Nanobody substitutions against a YdcH family protein

Target, a YdcH family protein from Vitreoscilla massiliensis: MMQPYTKLLSHVLNVEFPELADTFAKMAQENGHFAKLMEEYSAIDQQITDDEEDVKILEDDELARLKHQRAAIKDELYQAAKAAHDAA

Starting nanobody (VHH): QVQLQESGGGLVQPGGSLRLSCTASESIFSLSIMGWYRQISGKERELVARISARGVLTDYSDSVKGRFTITRDNTKNTVYLQMNSLKRGDTAVYYCNAEKYALYGNEQIWGQGTQVTVSS

Folding the sequences together gives this model.
Amino acid sequence: MMQPYTKLLSHVLNVEFPELADTFAKMAQENGHFAKLMEEYSAIDQQITDDEEDVKILEDDELARLKHQRAAIKDELYQAAKAAHDAA
Amino acid sequence: QVQLQESGGGLVQPGGSLRLSCTASESIFSLSIMGWYRQISGKERELVARISARGVLTDYSDSVKGRFTITRDNTKNTVYLQMNSLKRGDTAVYYCNAEKYALYGNEQIWGQGTQVTVSS
């Protein structure tokens, strides 16, 4: 068994954007702001996942807000990694 | 040469408010972490507030938390700093900053600065 959420999040991004897998890994280690975004993504995704698995019940508007925030962070992670990859 | 344009500085009394604005080209702004730094006379430039490219993360220095608010309008390529409850110690040149993502840290682009003076 791998580490719980941190490893799973990296895998999800790498599966969705395989061409950026090395860039995600490098930036997570070397770019502090990028790493902070990844931590925030993981925390929000955990809250949403817990609600979907009936571990924690969220209000409808709070769930919608979290899903919107998750999408915005994922877009920023993708665009940041793509920009760094294309410049390299 | 000037890639970031600050405005909104001026003279204000203690307890007053100012709103700073900084506009950049779309190519600089659209995927940059935007921020405000300040240089108090005789001191080194320090972070005041920073906002991620999609606006989802903000970061404030302890000295301004609860008094200053950073926002961005990506349709106008403009970042704002709302400064409330201003104190004499907030007197400084305020610089707009854009951080472009890179593998080993971010490239920084600086504005020319705008003076904020808090004085009775």

The site was mostly helical. Binder CDR2 lay against target Ala72, Asp75 and Glu76, while CDR3 covered target Lys26, Met27, Glu30, His33, Ala80 and Ala84 and hydrogen-bonded to target Glu76 and the loop residue Asn31. Numbering is sequential along each chain and follows no antibody scheme. All structures and outcomes here were computed, and none was checked by experiment. Each step modified the best design so far, called the template.

Step 1 combined I33R and G55N and gave a large predicted loss. In CDR1, Ile33 had rested against target His33, while Gly55 in CDR2 had no stable contact. The variant could not be placed reliably on the target. A long, charged arginine may fit poorly beside the histidine, but neither substitution was isolated.

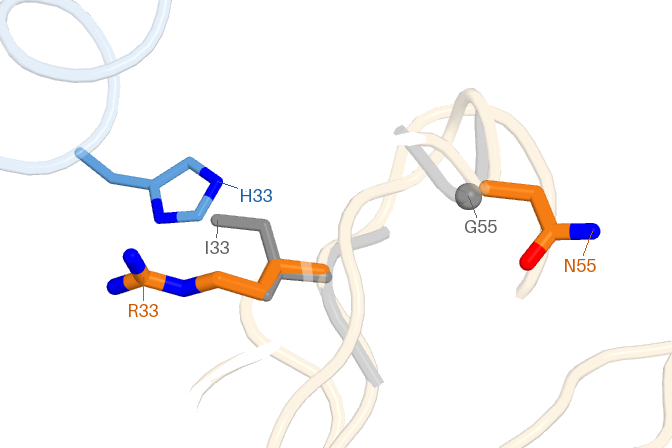
I33R and G55N with target His33; in close-ups, old side chains are gray, new ones orange and target residues blue. The close-ups each come from a single predicted structure, whose polar contacts are dashed; the text goes by what most predictions agree on, which may be fewer bonds.

Step 2, I33L with L103D, was predicted to impair binding severely. Leu103 in CDR3 had lain against target Lys26, Met27 and Ala84, and the variant had no dependable binding mode. Burying a carboxylate on that largely nonpolar patch was plausibly costly, although the reshaped side chain at binder position 33 may have contributed.

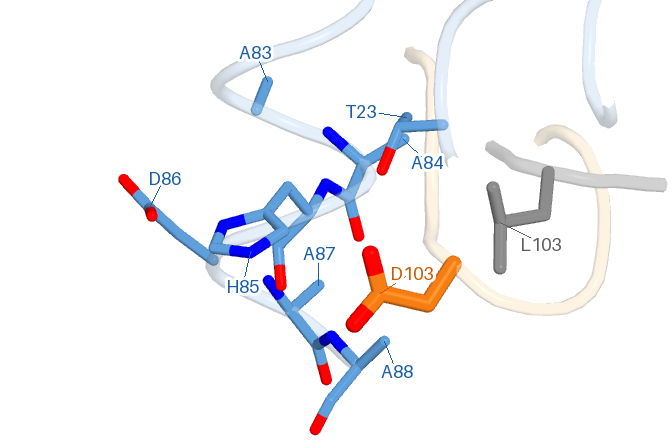
L103D with target residues including Thr23, Ala84 and Ala87.

In step 3, I33V alone was predicted to be neutral. Valine, also branched but one carbon smaller, kept the contact with target His33, and binder Asp59 gained a salt bridge to target Lys36 without evident benefit. The template kept isoleucine.

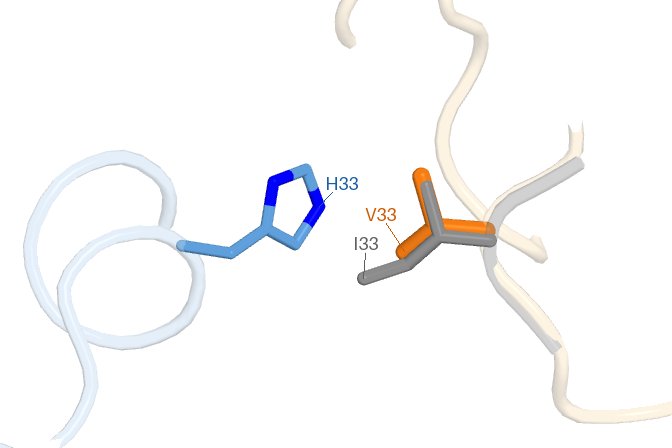
I33V beside target His33.

Step 4 paired I33T with A102Q and was expected to reduce affinity sharply. Ala102 in CDR3 had bonded through its backbone to target Asn31, an interaction that needs no long side chain. No convincing complex emerged; crowding by glutamine or a more polar neighbor for target His33 could have been responsible.

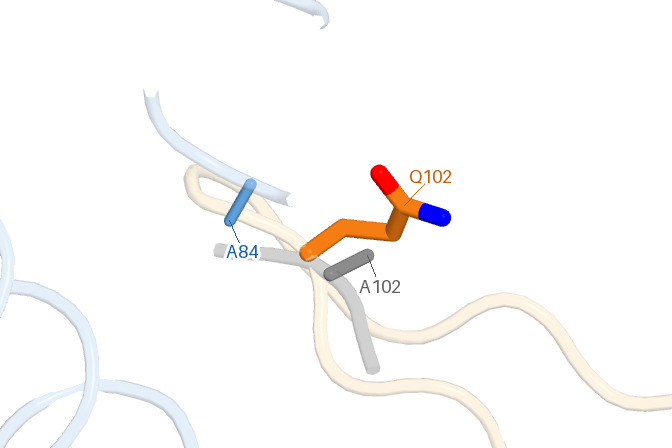
A102Q with target Ala84.

R54H and Y101D, in step 5, were predicted to be strongly deleterious. Arg54 in CDR2 had formed a salt bridge with target Asp75. Tyr101 in CDR3 had nestled among target Met27, His33 and Ala80 and hydrogen-bonded to Glu76. The variant's placement was uncertain, perhaps because aspartate removed the ring and brought negative charge near that glutamate.

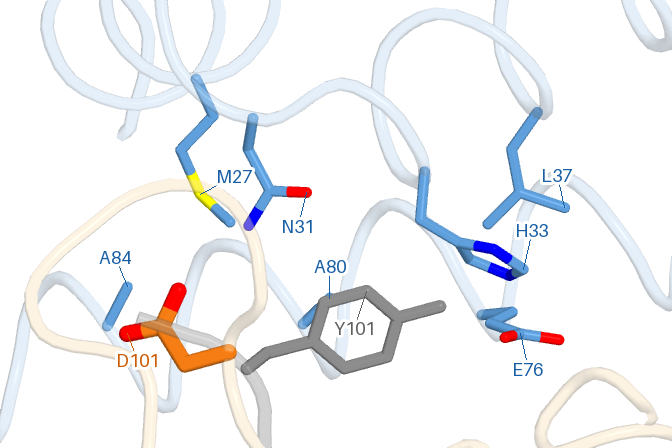
Y101D among target Met27, His33, Glu76 and Ala80.

Step 6 introduced D59W and A102D, for a large predicted loss. Asp59 in CDR2 had only grazed target Lys36, and binder Ala102 had bonded to target Asn31. Both side chains grew, and without a reliable complex their effects could not be separated.

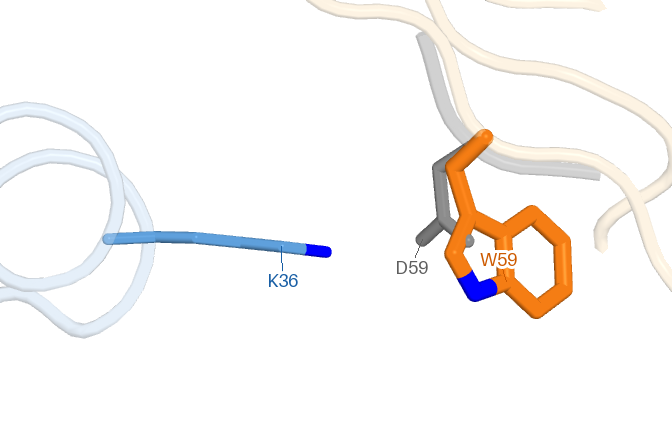
D59W beside target Lys36.

Step 7, A102G, was predicted to improve binding and entered the template. Glycine preserved the backbone bond to target Asn31, and binder Arg50 gained a hydrogen bond to target His33. Removing the methyl group may have relieved crowding or let CDR3 bend more comfortably.

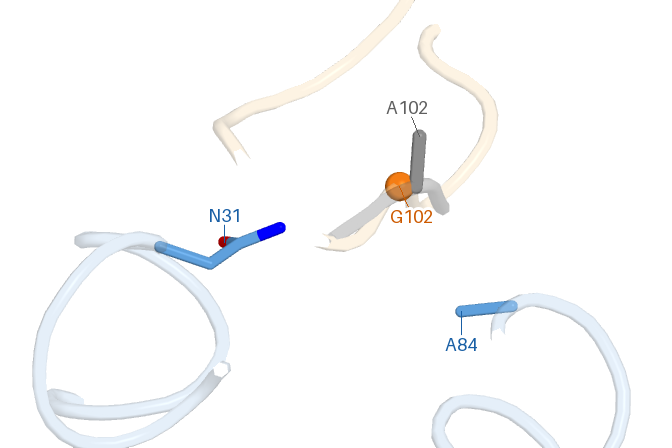
A102G with target Asn31 and Ala84.

In step 8, Y101A with L103I was expected to reduce affinity greatly. Binder Tyr101 had touched target Met27, His33, Leu37 and Ala80 and bonded to Glu76, while binder Leu103 had met target Met27 and Ala84. The variant lacked a trustworthy pose. Loss of the ring and its hydroxyl was a likely cause, though isoleucine's different branching could also have mattered.

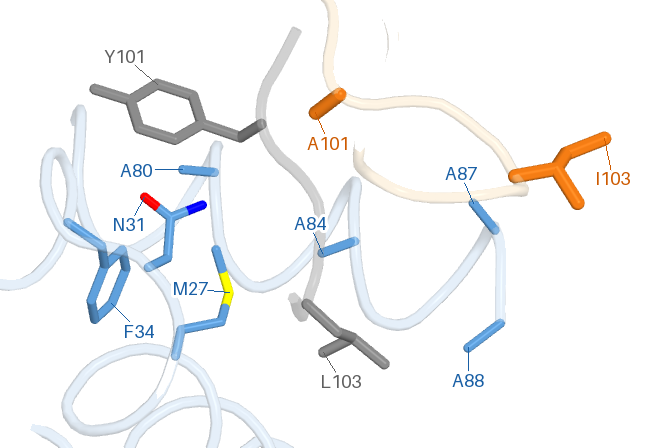
Y101A and L103I with target Met27, Ala80 and Ala84.

Step 9 made G102S alone, and the predicted loss was large. Glycine had supplied the backbone bond to target Asn31; with serine, the binder could not be positioned confidently. Since alanine also fared worse than glycine, this position seemed to have little room or to need glycine's backbone freedom.

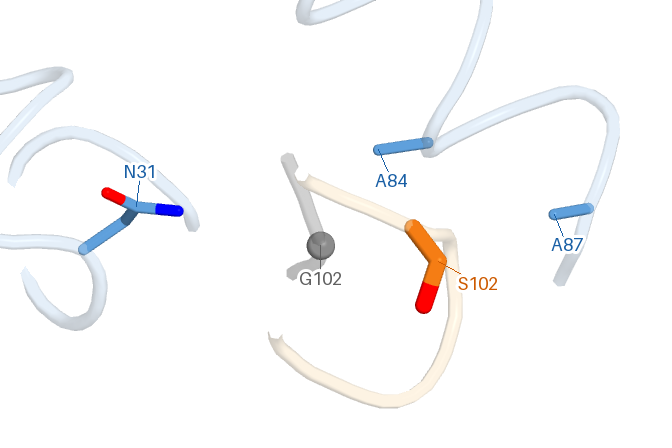
G102S with target Asn31, Ala84 and Ala87.

I33V and R54Q together, in step 10, were predicted to be strongly deleterious. Valine still met target His33. Glutamine kept the backbone bond to target Glu76 but replaced the salt bridge to Asp75 with a hydrogen bond. Binder Tyr104 lost contact with target Glu30, while binder Tyr101 reached target Phe34. These modest shifts did not readily explain so large a loss.

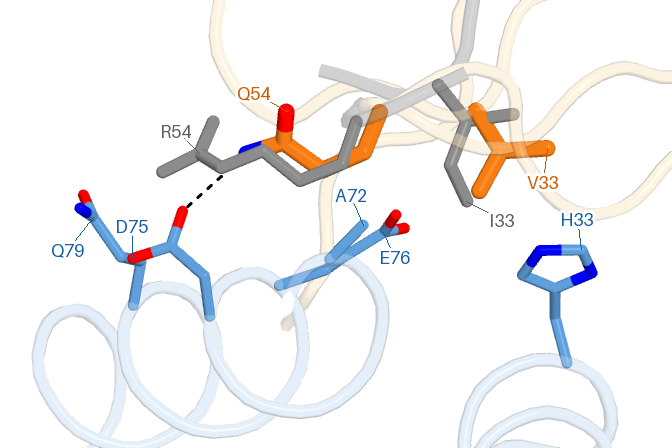
R54Q and I33V with target His33, Asp75 and Glu76.

Step 11 combined R50T and A53L in CDR2 for a predicted gain, and both were carried forward. Threonine gave up arginine's contacts with target His33. Leucine retained the backbone bond to target Glu76 and extended to Gln79, while binder Leu31 shifted from that glutamine to target Ala83. Binder Ser52 and Arg54 lost hydrogen bonds to target Glu76. Better packing along the helix may have outweighed the lost bonds, but neither substitution could be credited alone.

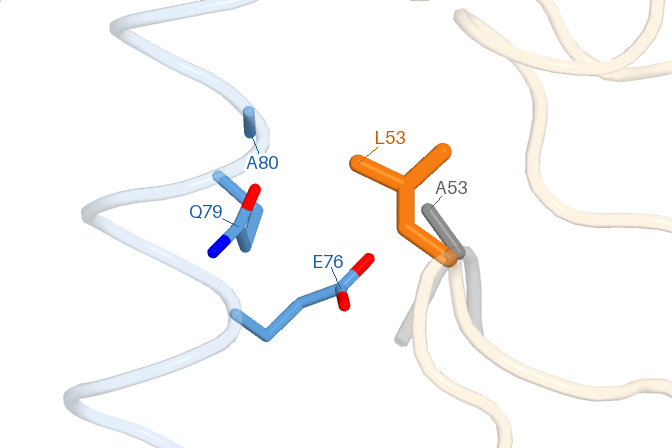
A53L with target Glu76, Gln79 and Ala80.

Step 12, L53G with R54Y, was predicted to impair binding. Glycine kept only the backbone bond to target Glu76. Tyrosine lay against target Asp75 and Glu76, with hydrogen bonds in place of the salt bridge. Binder Leu57 also lost contact with target Ala72 and Ile73. The lost leucine packing may have cost more than was recovered elsewhere, including a restored bond from binder Ser52 to target Glu76.

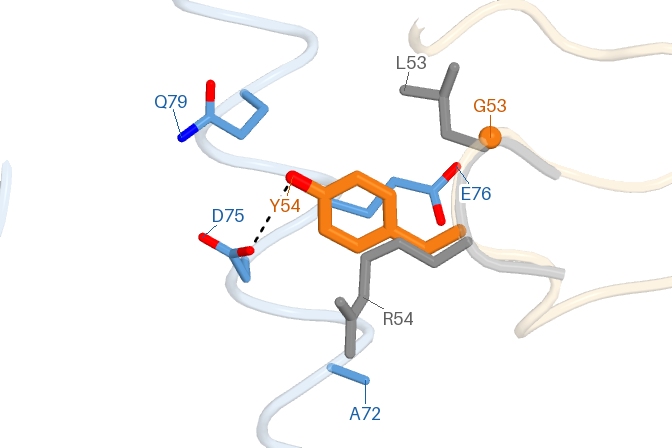
R54Y and L53G with target Ala72, Asp75, Glu76 and Gln79.

In step 13, I33V and Y101D brought a large predicted loss. Binder Tyr101 had engaged target His33, Glu76 and Ala80, and the variant yielded no reliable complex. Because I33V had been neutral on an earlier template, exchanging the aromatic ring for an acid was the likelier cause.

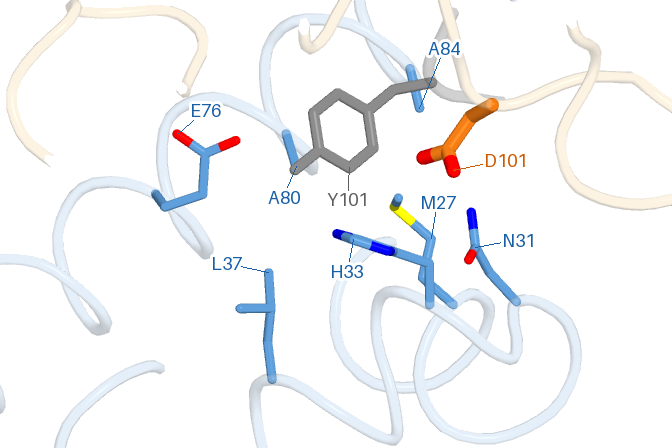
Y101D with target His33, Leu37, Glu76 and Ala80.

Step 14 joined I33L to G102Y and was expected to reduce affinity substantially. The original residues had contacted target His33 and Asn31, respectively, and the variant's binding mode was unresolved. Tyrosine probably did not fit where even serine had been disfavored, although leucine's share remained unknown.

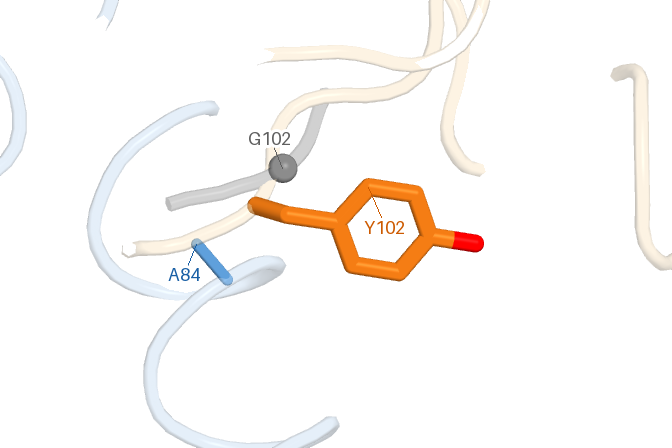
G102Y with target Ala84.

R54A and V56S, in step 15, were predicted to be beneficial, and both joined the template. Alanine gave up the salt bridge but sat against target Asp75 and Gln79 and regained the backbone bond to Glu76. Serine only brushed target Ala72, where valine had made firmer contact. The smaller pair may have let CDR2 settle against the helix; in this setting the salt bridge appeared dispensable.

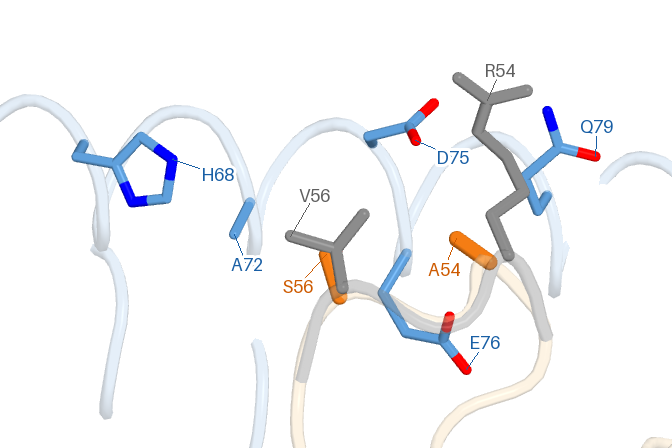
R54A and V56S with target Ala72, Asp75, Glu76 and Gln79.

Step 16, L57N with Y104S, was predicted to impair binding severely. Leu57 in CDR2 had covered target Ala72, Ile73 and Glu76, whereas asparagine scarcely reached the first two. In CDR3, serine hydrogen-bonded to target Glu30 but lost tyrosine's packing against it and Lys26. The new polar bond apparently could not replace the surface buried by the two original side chains.

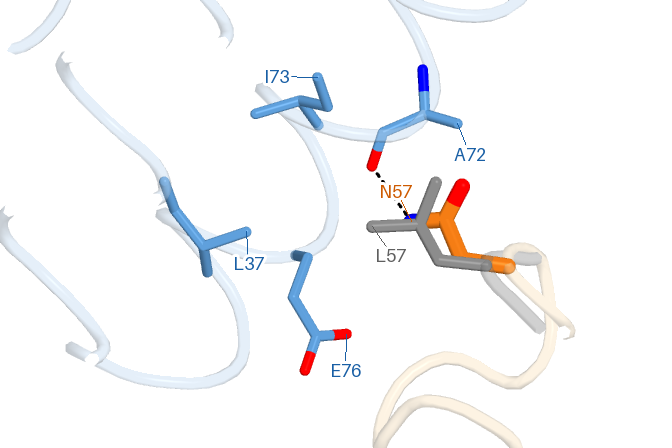
L57N with target Leu37, Ala72, Ile73 and Glu76.

Step 17 made G105L alone and gave a large predicted loss. Gly105 in CDR3 had lightly touched target Glu30 and Asn31, and leucine made no lasting contact. The contacts explained little; glycine may have been needed for the loop's shape.

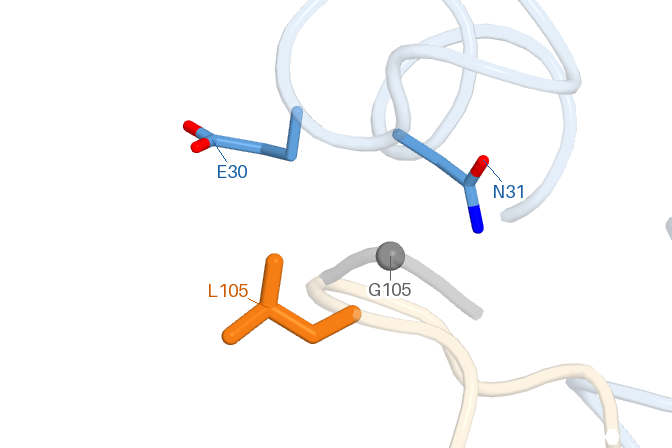
G105L with target Glu30 and Asn31.

The best design was the template from step 15, carrying R50T, A53L, R54A, V56S and A102G. It showed a large predicted gain over the start, with a confidently modelled interface.

Final nanobody: QVQLQESGGGLVQPGGSLRLSCTASESIFSLSIMGWYRQISGKERELVATISLAGSLTDYSDSVKGRFTITRDNTKNTVYLQMNSLKRGDTAVYYCNAEKYGLYGNEQIWGQGTQVTVSS

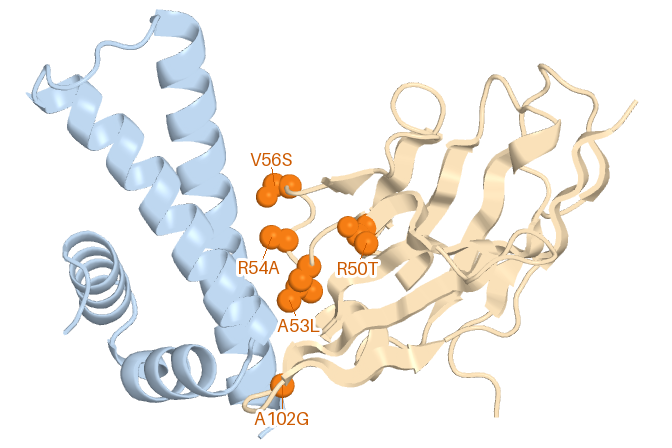
The final complex, with the target pale blue, the binder pale orange and side chains that differ from the start as orange spheres.

Overall, the predictions favored a CDR3 with large packing residues interspersed with glycines. Binder Tyr101 supplied a ring against target His33 and Ala80 and a hydrogen bond to Glu76. Binder Leu103 covered target Lys26, Met27 and Ala84, and binder Tyr104 lay on target Lys26 and Glu30. Target Asn31 was held by binder Asn106 and the Gly102 backbone. Single substitutions supported glycine at 102 and 105, whereas the evidence for the large residues came from paired changes.

In CDR2, the predictions favored leucines at 53 and 57 along the target helix from Ala72 to Gln79, small residues at 54 and 56 taken together, and backbone hydrogen bonds to target Glu76. Despite the acidic target residues, the best design needed no arginine at 50 or 54. In CDR1, isoleucine, or valine on the starting design, suited target His33. The predictions argued against adding side chains at binder positions 102 or 105, and against trading the packing residues at 57, 101, 103 and 104 for small polar or acidic ones.